Researcher: What is the target, and where does the nanobody sit?

Modeller: It is a secondary thiamine-phosphate synthase enzyme from Actinomycetota, and the site spans strands, loops and neighbouring helices. All structures and outcomes here come from computation, not experiment.

Researcher: The target sequence is: MRSVTTTVEVAAPQRYDYLDLTEELQRAIKDSGVTDGAAIVFCAHTTCALLINEWEDGAMRDFRSRMQHLVPEDVYYAHDDLDRRTQNLEESHERRNGHSHVKAMLLSASSHAIPVIAGEPAFGRWQRLILFEMDEPKERQVLFQVFGE

The starting nanobody, numbered sequentially along its chain, is: QVQLVESGGGVVQPGRSLRLSCAASGSLSSNYVMGWYRQAPGKQRELVASITFILDSTNYADSVKGRFTISRDNSKNTMYLQMNSLKPEDTAVYYCYAESRVRVKNPDSSNNEYWGQGTQVTVSS

The predicted pose of the binder on its target:
């Protein structure tokens, strides 16, 4: 039984942009020596999401557009109301990002468990591991924990 | 291995236009950002414009917004910079640039960036 954790640091260029982490996951599995088991992928942030879906321009443009429509930026969010908010202010944030927290909660996409079969992630033909940035470009930490035989 | 080759530089009068091209030999993954940097004599290299491979999202330096346009032709693996309304302060060596936005924390960082050799743009009367 092995358990190996790899950290990937990434930065999407702009809000609502995507990064394809599939090759990085495949490499982490190979480097772990695990042939049969599972990989946990985890985004250690509150305002980005890990998605498993098709890497296709139309689908990704639609998703970005629909998320912006469903959770608009230009409405009131208590998280952004510095006149009333008292918690977690040590890092002082000039930017309004309440929408990104709501989007992240709706997606509930901090983590996935992916079967490892014959040394590969058990993705379907069109599935890719995608990081989606909903706040501002900055360094994001994504963990791959691979365990099994 | 990727190589970037610029073309299209030259000498032009103020108010005129130039179009720079950057052809990539080899494959860049979808996680790359490509762009143009410029360096005037005695100054630091600065970002001019950048573009992503997914959805072609663009970013521009304030000094060139509204005058320069970056674009890509995916079928030709080529990036372009259309430079309109050129000013003397745009005089510089322009470098094509590509950078991966994904870094593995564990050992052996691969080379994450590629640079062209540069092409001179001179705006003078």
């Amino acid at each position: 039984m092995r358990s190996v954790t790899t950290t990937v640091e990434v930065a999407a260029p702009q809000r609502y942009d995507y990064l394809d982490l599939t090759e990085e996951l495949q490499r982490a599995i190979k480097d772990s020596g695990v042939t049969d088991g599972a990989a946990i992928v985890f985004c250690a942030h509150t305002t980005c999401a890990l998605l498993i879906n098709e890497w296709e321009d139309g689908a990704m443009r639609d998703f970005r557009s629909r998320m912006q429509h469903l959770v608009p930026e230009d409405v009131y969010y208590a998280h952004d109301d510095l006149d009333r908010r008292t918690q977690n202010l040590e890092e002082s944030h000039e930017r309004r990002n309440g929408h990104s927290h709501v989007k992240a909660m709706l997606l509930s996409a901090s983590s996935h468990a992916i079967p490892v079969i014959a040394g590969e992630p058990a993705f379907g033909r069109w599935q890719r591991l995608i990081l989606f940035e909903m706040d501002e470009p900055k360094e994001r930490q994504v963990l791959f924990q691979v365990f099994g035989e | 291995q990727v190589q970037l080759v610029e073309s299209g530089g030259g000498v032009v009068q103020p108010g005129r236009s130039l179009r720079l091209s950057c052809a990539a030999s080899g494959s860049l993954s979808s996680n790359y950002v490509m762009g143009w940097y410029r360096q005037a004599p005695g100054k630091q290299r600065e970002l001019v414009a950048s573009i992503t491979f997914i959805l072609d999202s663009t970013n521009y330096a304030d000094s060139v917004k509204g005058r320069f346009t970056i674009s890509r032709d995916n079928s030709k693996n080529t990036m372009y910079l259309q430079m309109n309304s050129l000013k003397p302060e745009d005089t510089a060596v322009y470098y094509c640039y590509a950078e991966s936005r994904v870094r593995v924390k564990n050992p052996d960082s691969s080379n994450n960036e590629y640079w062209g050799q540069g092409t001179q743009v001179t705006v003078s009367s």

How do they meet?

Modeller: The binder's CDR3 makes backbone hydrogen bonds with target T7, E9 and A11. CDR1 touches target P13, L19, D20 and W55, while CDR2 reaches from the target's P13 loop to its M60 helix.

Researcher: How would R101->W in CDR3 change the interaction?

Modeller: It is predicted to weaken it. Arginine hydrogen-bonds to target A11 and rests against L19, whereas the tryptophan candidate cannot be placed reliably. A rigid ring may fit poorly there. The starting design remains the incumbent, our best so far.

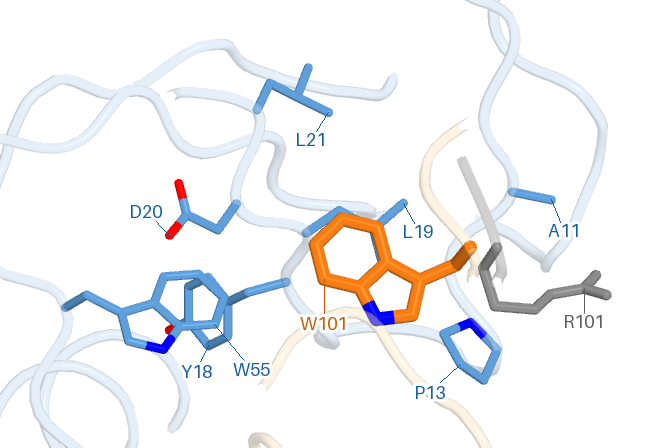
R101->W overlaid on the earlier pose near target A11 and L19, with the old side chain gray, the new orange and target residues blue. Throughout, dashed lines are the polar contacts of just the one model drawn; some don't hold up in repeat predictions, and the text doesn't count them.

Researcher: Tighter or looser binding after S57->R and R101->P?

Modeller: Tighter, by prediction, so both enter the incumbent. In CDR2, serine's hydrogen bond to target D17 becomes a salt bridge, and the longer arginine also bonds to the target backbone at R15 and Y16, despite nearby R64. Proline keeps the backbone bond to target A11 and contact with L19, though binder K105 loses its bond to target T7. Neither swap can be credited alone.

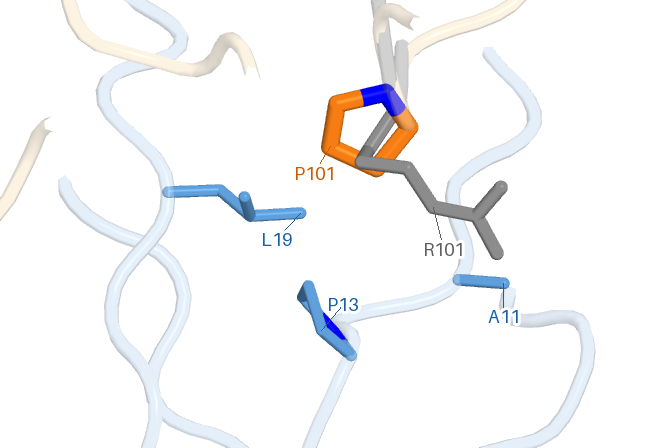
R101->P beside target A11, P13 and L19.

Researcher: Suppose someone made I54->V and R57->Y. Would that be an upgrade?

Modeller: No, a predicted downgrade. In CDR2, valine keeps target W55 but trades M60 for Y18. Tyrosine retains only target Q14, giving up arginine's salt bridge and hydrogen bonds, which plausibly contributes.

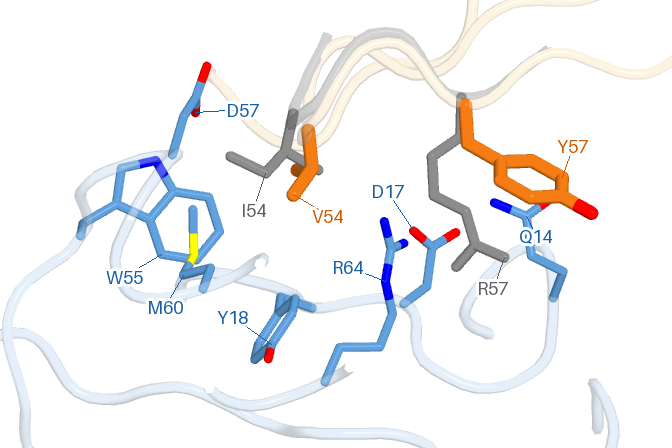
I54->V and R57->Y near target Q14, D17, Y18 and W55.

Researcher: Predict the consequence of P101->I for target engagement.

Modeller: Probably far weaker engagement. Proline sits against target A11 and L19, but isoleucine yields no dependable arrangement. Since arginine and proline are accommodated and tryptophan also fares poorly, bulk close to the backbone may be the problem.

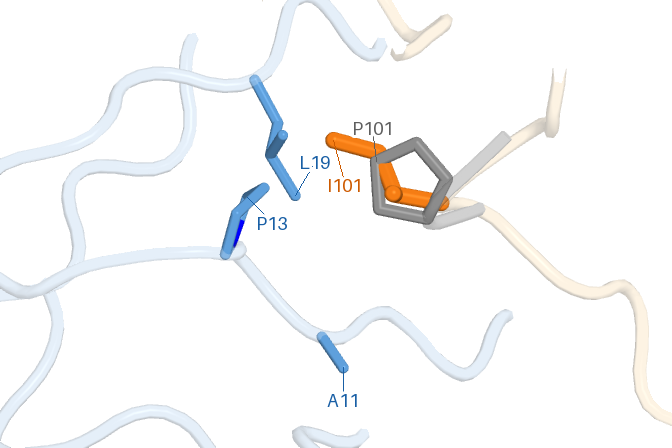
P101->I beside target A11, P13 and L19.

Researcher: How would S30->N with R103->L change the interaction?

Modeller: They would be expected to weaken it. In CDR1, asparagine keeps target W55 and adds a hydrogen bond to D20. Leucine keeps the backbone bond to target E9 and adds contact with V10 and E139, while binder V102 loses target L21. Those acidic neighbours may suit arginine better than leucine.

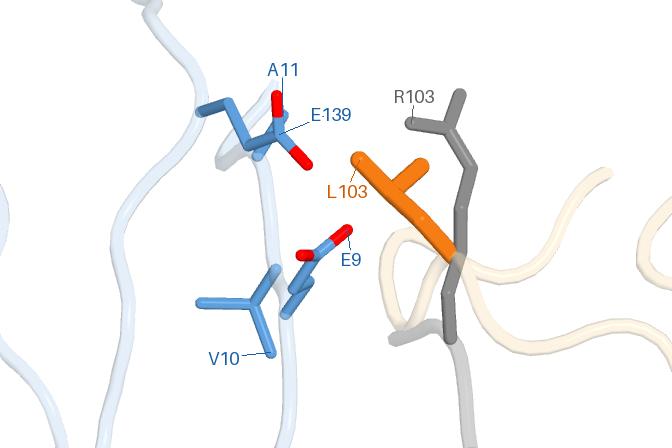
R103->L among target E9, V10 and E139.

Researcher: Tighter or looser after V33->F and N106->D?

Modeller: Much looser, as modelled, with no trustworthy placement. Binder V33 touches target P13, while binder N106 has no steady partner. Phenylalanine might crowd the target loop, but the added charge could also matter.

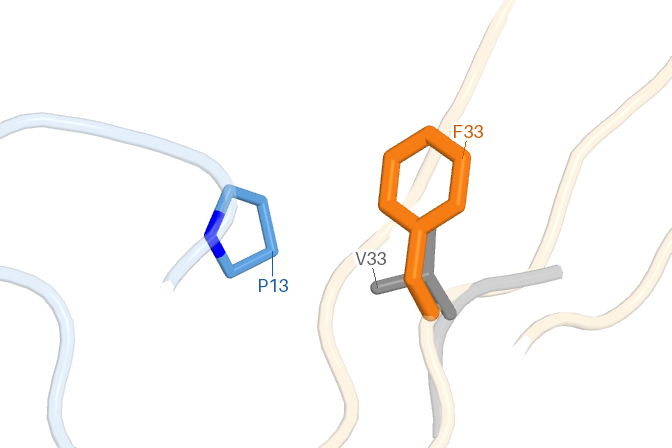
V33->F beside target P13.

Researcher: Would L55->S with R103->P be an upgrade?

Modeller: No, a large predicted downgrade, and the binding geometry is uncertain. Binder L55 lies against target Y18, D57 and R61, a surface serine could hardly cover. Binder R103 pairs with the backbone of target E9, and proline, lacking an amide hydrogen, may disrupt that pairing.

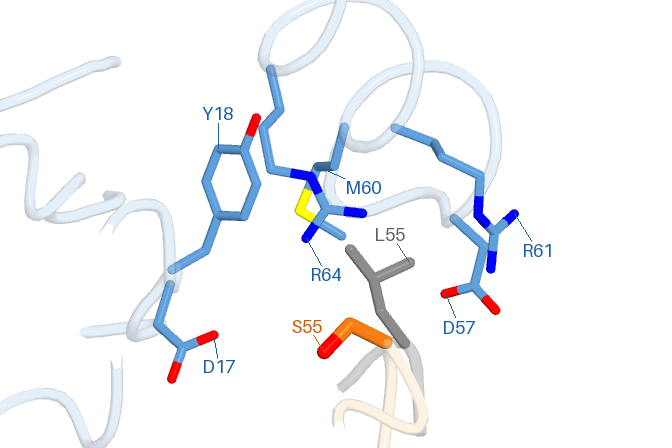
L55->S overlaid on the earlier pose near target Y18, D57 and R61.

Researcher: Predict what N31->M and R57->Q do to engagement.

Modeller: Probably far weaker engagement. Binder N31 hydrogen-bonds to the backbone of target D20, which methionine's side chain cannot do, and glutamine lacks arginine's charge for target D17. Both explanations are inferences, because no convincing complex emerges.

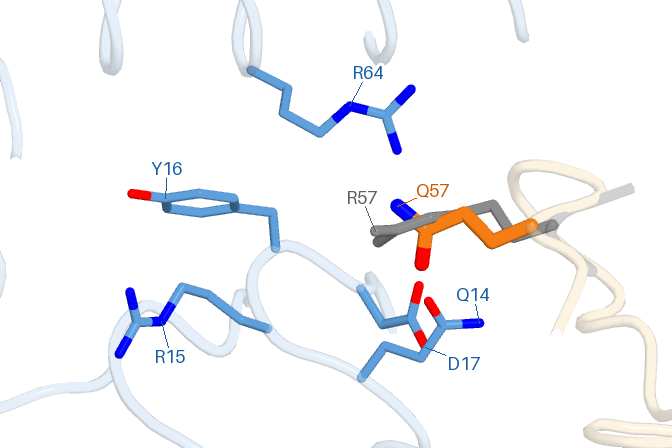
R57->Q overlaid on the earlier pose near target Q14, D17 and R64.

Researcher: How would R57->Y with T58->M change the interaction?

Modeller: They are predicted to weaken it greatly, leaving the new contacts unresolved. Binder T58 only grazes target Q14, whereas arginine engages the target from Q14 to D17. Losing that network is again a suspect, perhaps compounded by methionine's size.

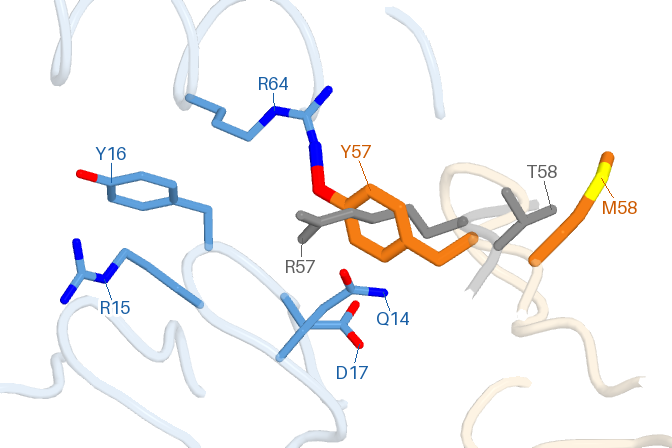
R57->Y and T58->M near target Q14, R15, Y16 and D17.

Researcher: Tighter or looser after R57->E and P101->R?

Modeller: Looser, by prediction. Glutamate forms a salt bridge with target R64 but sits near negative D17 and loses the bonds to R15 and Y16. The restored binder R101 bridges to target D17, yet binder V33 and T52 both leave target P13. The new charge pairs apparently do not repay those losses.

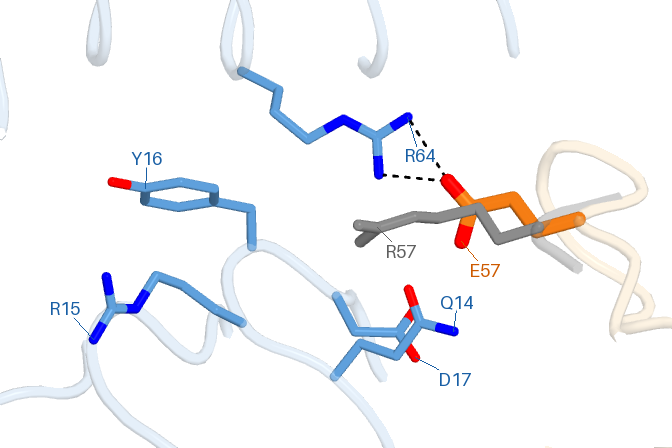
R57->E near target D17 and R64.

Researcher: Suppose someone made S29->N and P107->R. Is that an upgrade?

Modeller: Yes, a predicted upgrade, and both join the incumbent. Neither old residue has a steady partner. Asparagine merely brushes target E23, while arginine in CDR3 forms a salt bridge with target D31, despite nearby R27. Binder V102 gains contact with target L19, and binder K105 recovers its backbone bond to target T7. The salt bridge is a plausible cause, though the swaps are not separated.

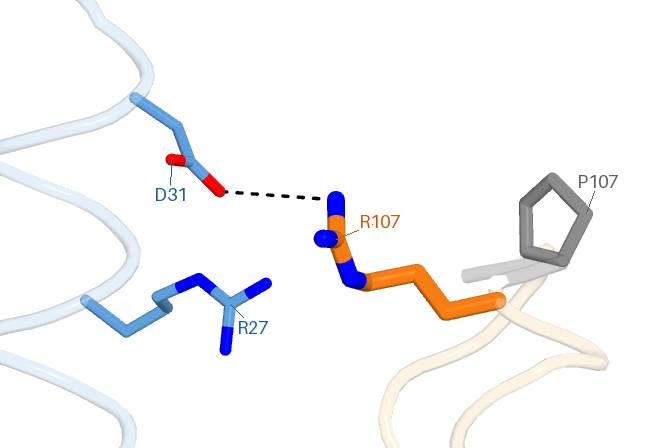
P107->R near target R27 and D31.

Researcher: Predict the consequence of N31->T with V102->F.

Modeller: Probably much weaker engagement, with no reliable structure. Binder V102 nestles among target V10, L19, L21 and E24, where phenylalanine may be too large. Threonine may also miss asparagine's hydrogen bond to target D20.

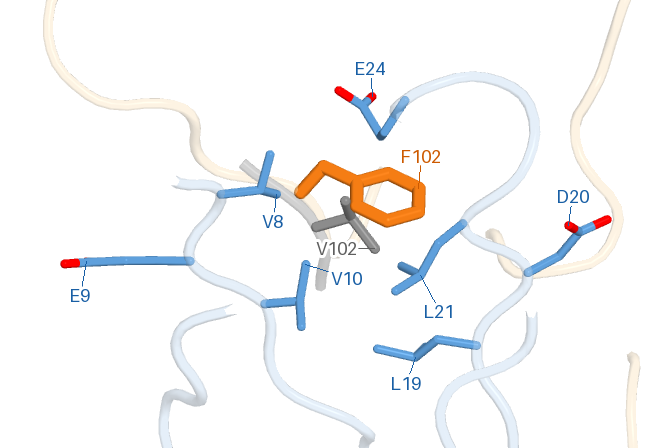
V102->F among target V10, L19, L21 and E24.

Researcher: How would L55->Y and V104->I change the interaction?

Modeller: They would be expected to weaken it. Tyrosine keeps leucine's partners and adds target R64 and M60, hydrogen-bonding to the latter's backbone. Isoleucine firms up valine's glancing contact with target T6 and V8. However, binder T52 loses target P13 and binder R57 loses packing against target D17, so the extra bulk may displace neighbours.

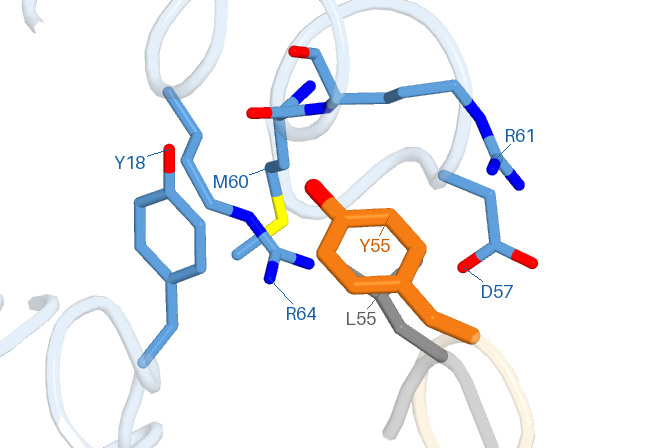
L55->Y near target Y18, M60, R61 and R64.

Researcher: Tighter or looser after I54->V and V102->P?

Modeller: Far looser in the prediction, and the candidate's position is unclear. Binder I54 touches target W55 and M60, while binder V102 fills the patch around target V10 and L19. Proline might distort that backbone-paired stretch of CDR3, although valine's share is unknown.

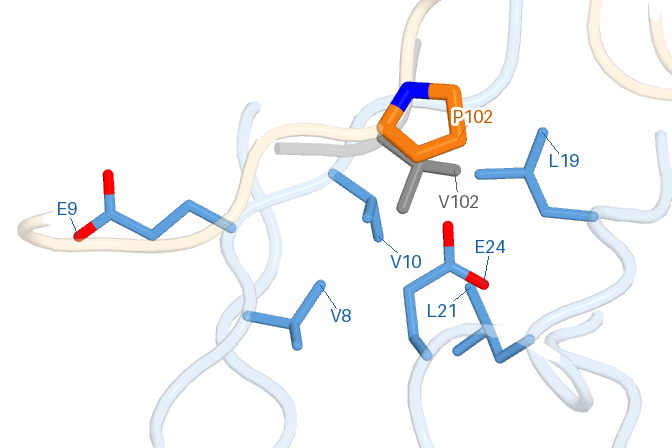
V102->P near target E9, V10, L19 and L21.

Researcher: Would I54->A alone be an upgrade?

Modeller: Yes, a computed upgrade, making a new incumbent. Alanine keeps target W55 and gives up M60, which binder L55 now touches instead. A smaller side chain may let that leucine settle against the helix. Valine appears here only alongside other swaps, so those candidates do not test size cleanly.

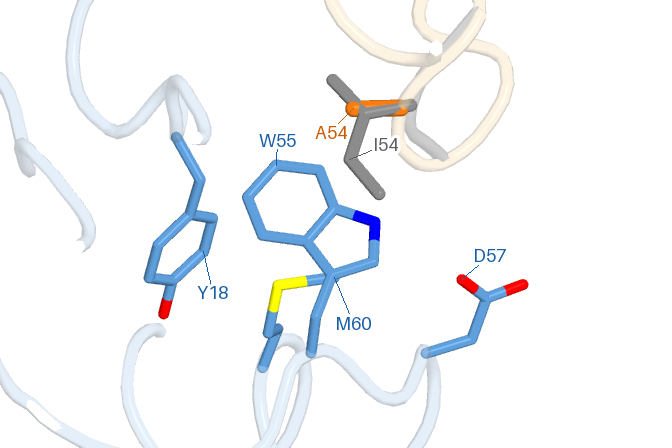
I54->A near target Y18, W55 and M60.

Researcher: Predict what T52->L and R103->F do to engagement.

Modeller: Probably far weaker engagement. Leucine in CDR2 touches target D17 instead of P13. Phenylalanine keeps the backbone bond to target E9 but forfeits the salt bridges that the incumbent's arginine makes with E9 and E139. Contacts with target W55, R61 and Q14 also drop away elsewhere, suggesting a wider disturbance.

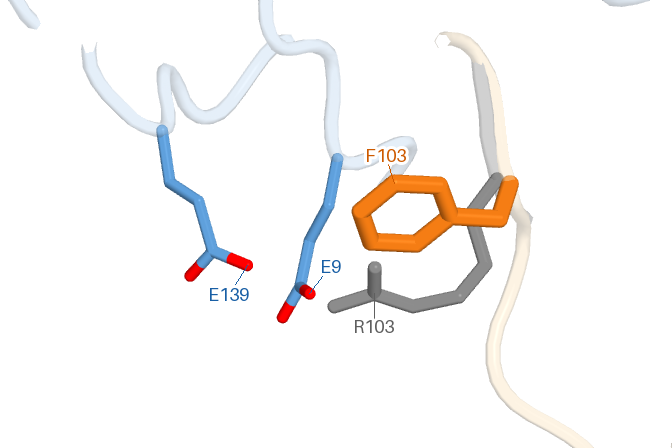
R103->F beside target E9 and E139.

Researcher: How would A54->I with V104->L change the interaction?

Modeller: They are predicted to weaken it. Isoleucine takes target M60 back from binder L55, reversing a favorable swap. Leucine leans on target E24, where valine lightly touches both that residue and the T6 to V8 strand, and binder R107 loses its salt bridge to target D31. Either swap could contribute.

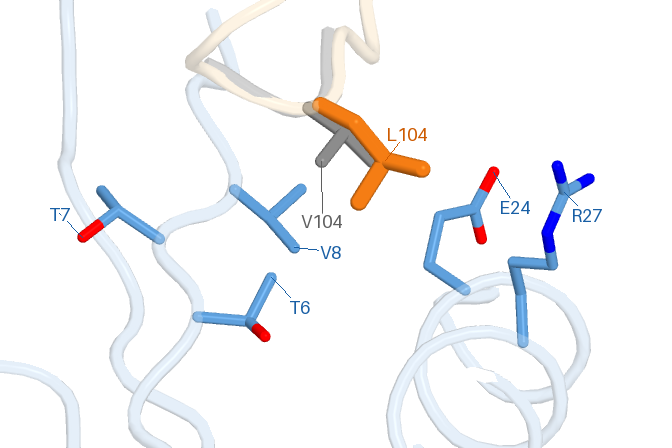
V104->L near target T6, V8, E24 and R27.

Researcher: Which design is best overall?

Modeller: The incumbent carrying S29->N, I54->A, S57->R, R101->P and P107->R, which is predicted to bind far better than the start, with a confidently modelled interface. Its sequence is: QVQLVESGGGVVQPGRSLRLSCAASGSLNSNYVMGWYRQAPGKQRELVASITFALDRTNYADSVKGRFTISRDNSKNTMYLQMNSLKPEDTAVYYCYAESPVRVKNRDSSNNEYWGQGTQVTVSS

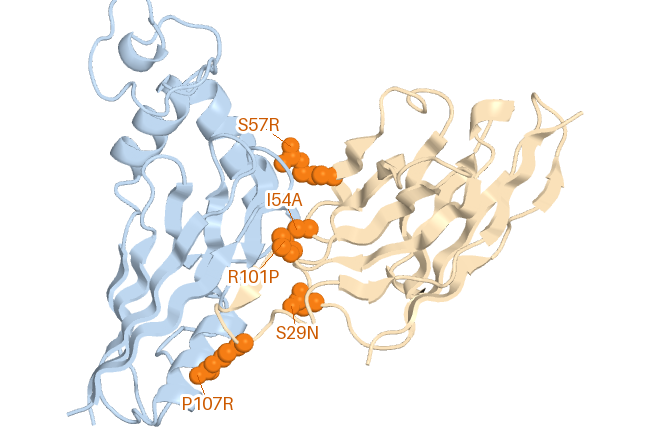
The final complex, with the target pale blue, the binder pale orange and side chains differing from the start as orange spheres.

Researcher: What does this target want from a binder?

Modeller: The predictions favor a CDR3 that pairs its backbone with target T7, E9 and A11, with proline at binder 101 and a compact valine at 102 for the hydrophobic patch. They favor arginines facing acidic residues: binder 57 at target D17, binder 103 at target E9 and E139, and binder 107 at target D31. In CDR2, they prefer a small alanine at 54 beside leucine at 55. Binder N31 supplies a hydrogen bond to target D20, and modestly sized binder V33 and T52 cover target P13.

They disfavor tryptophan or isoleucine at binder 101. Less certainly, since the evidence comes from paired swaps, they argue against replacing binder R57 or R103, putting proline at 102 or 103, and enlarging 33, 52, 55, 102 or 104. Added contact is a poor guide when it costs interactions elsewhere.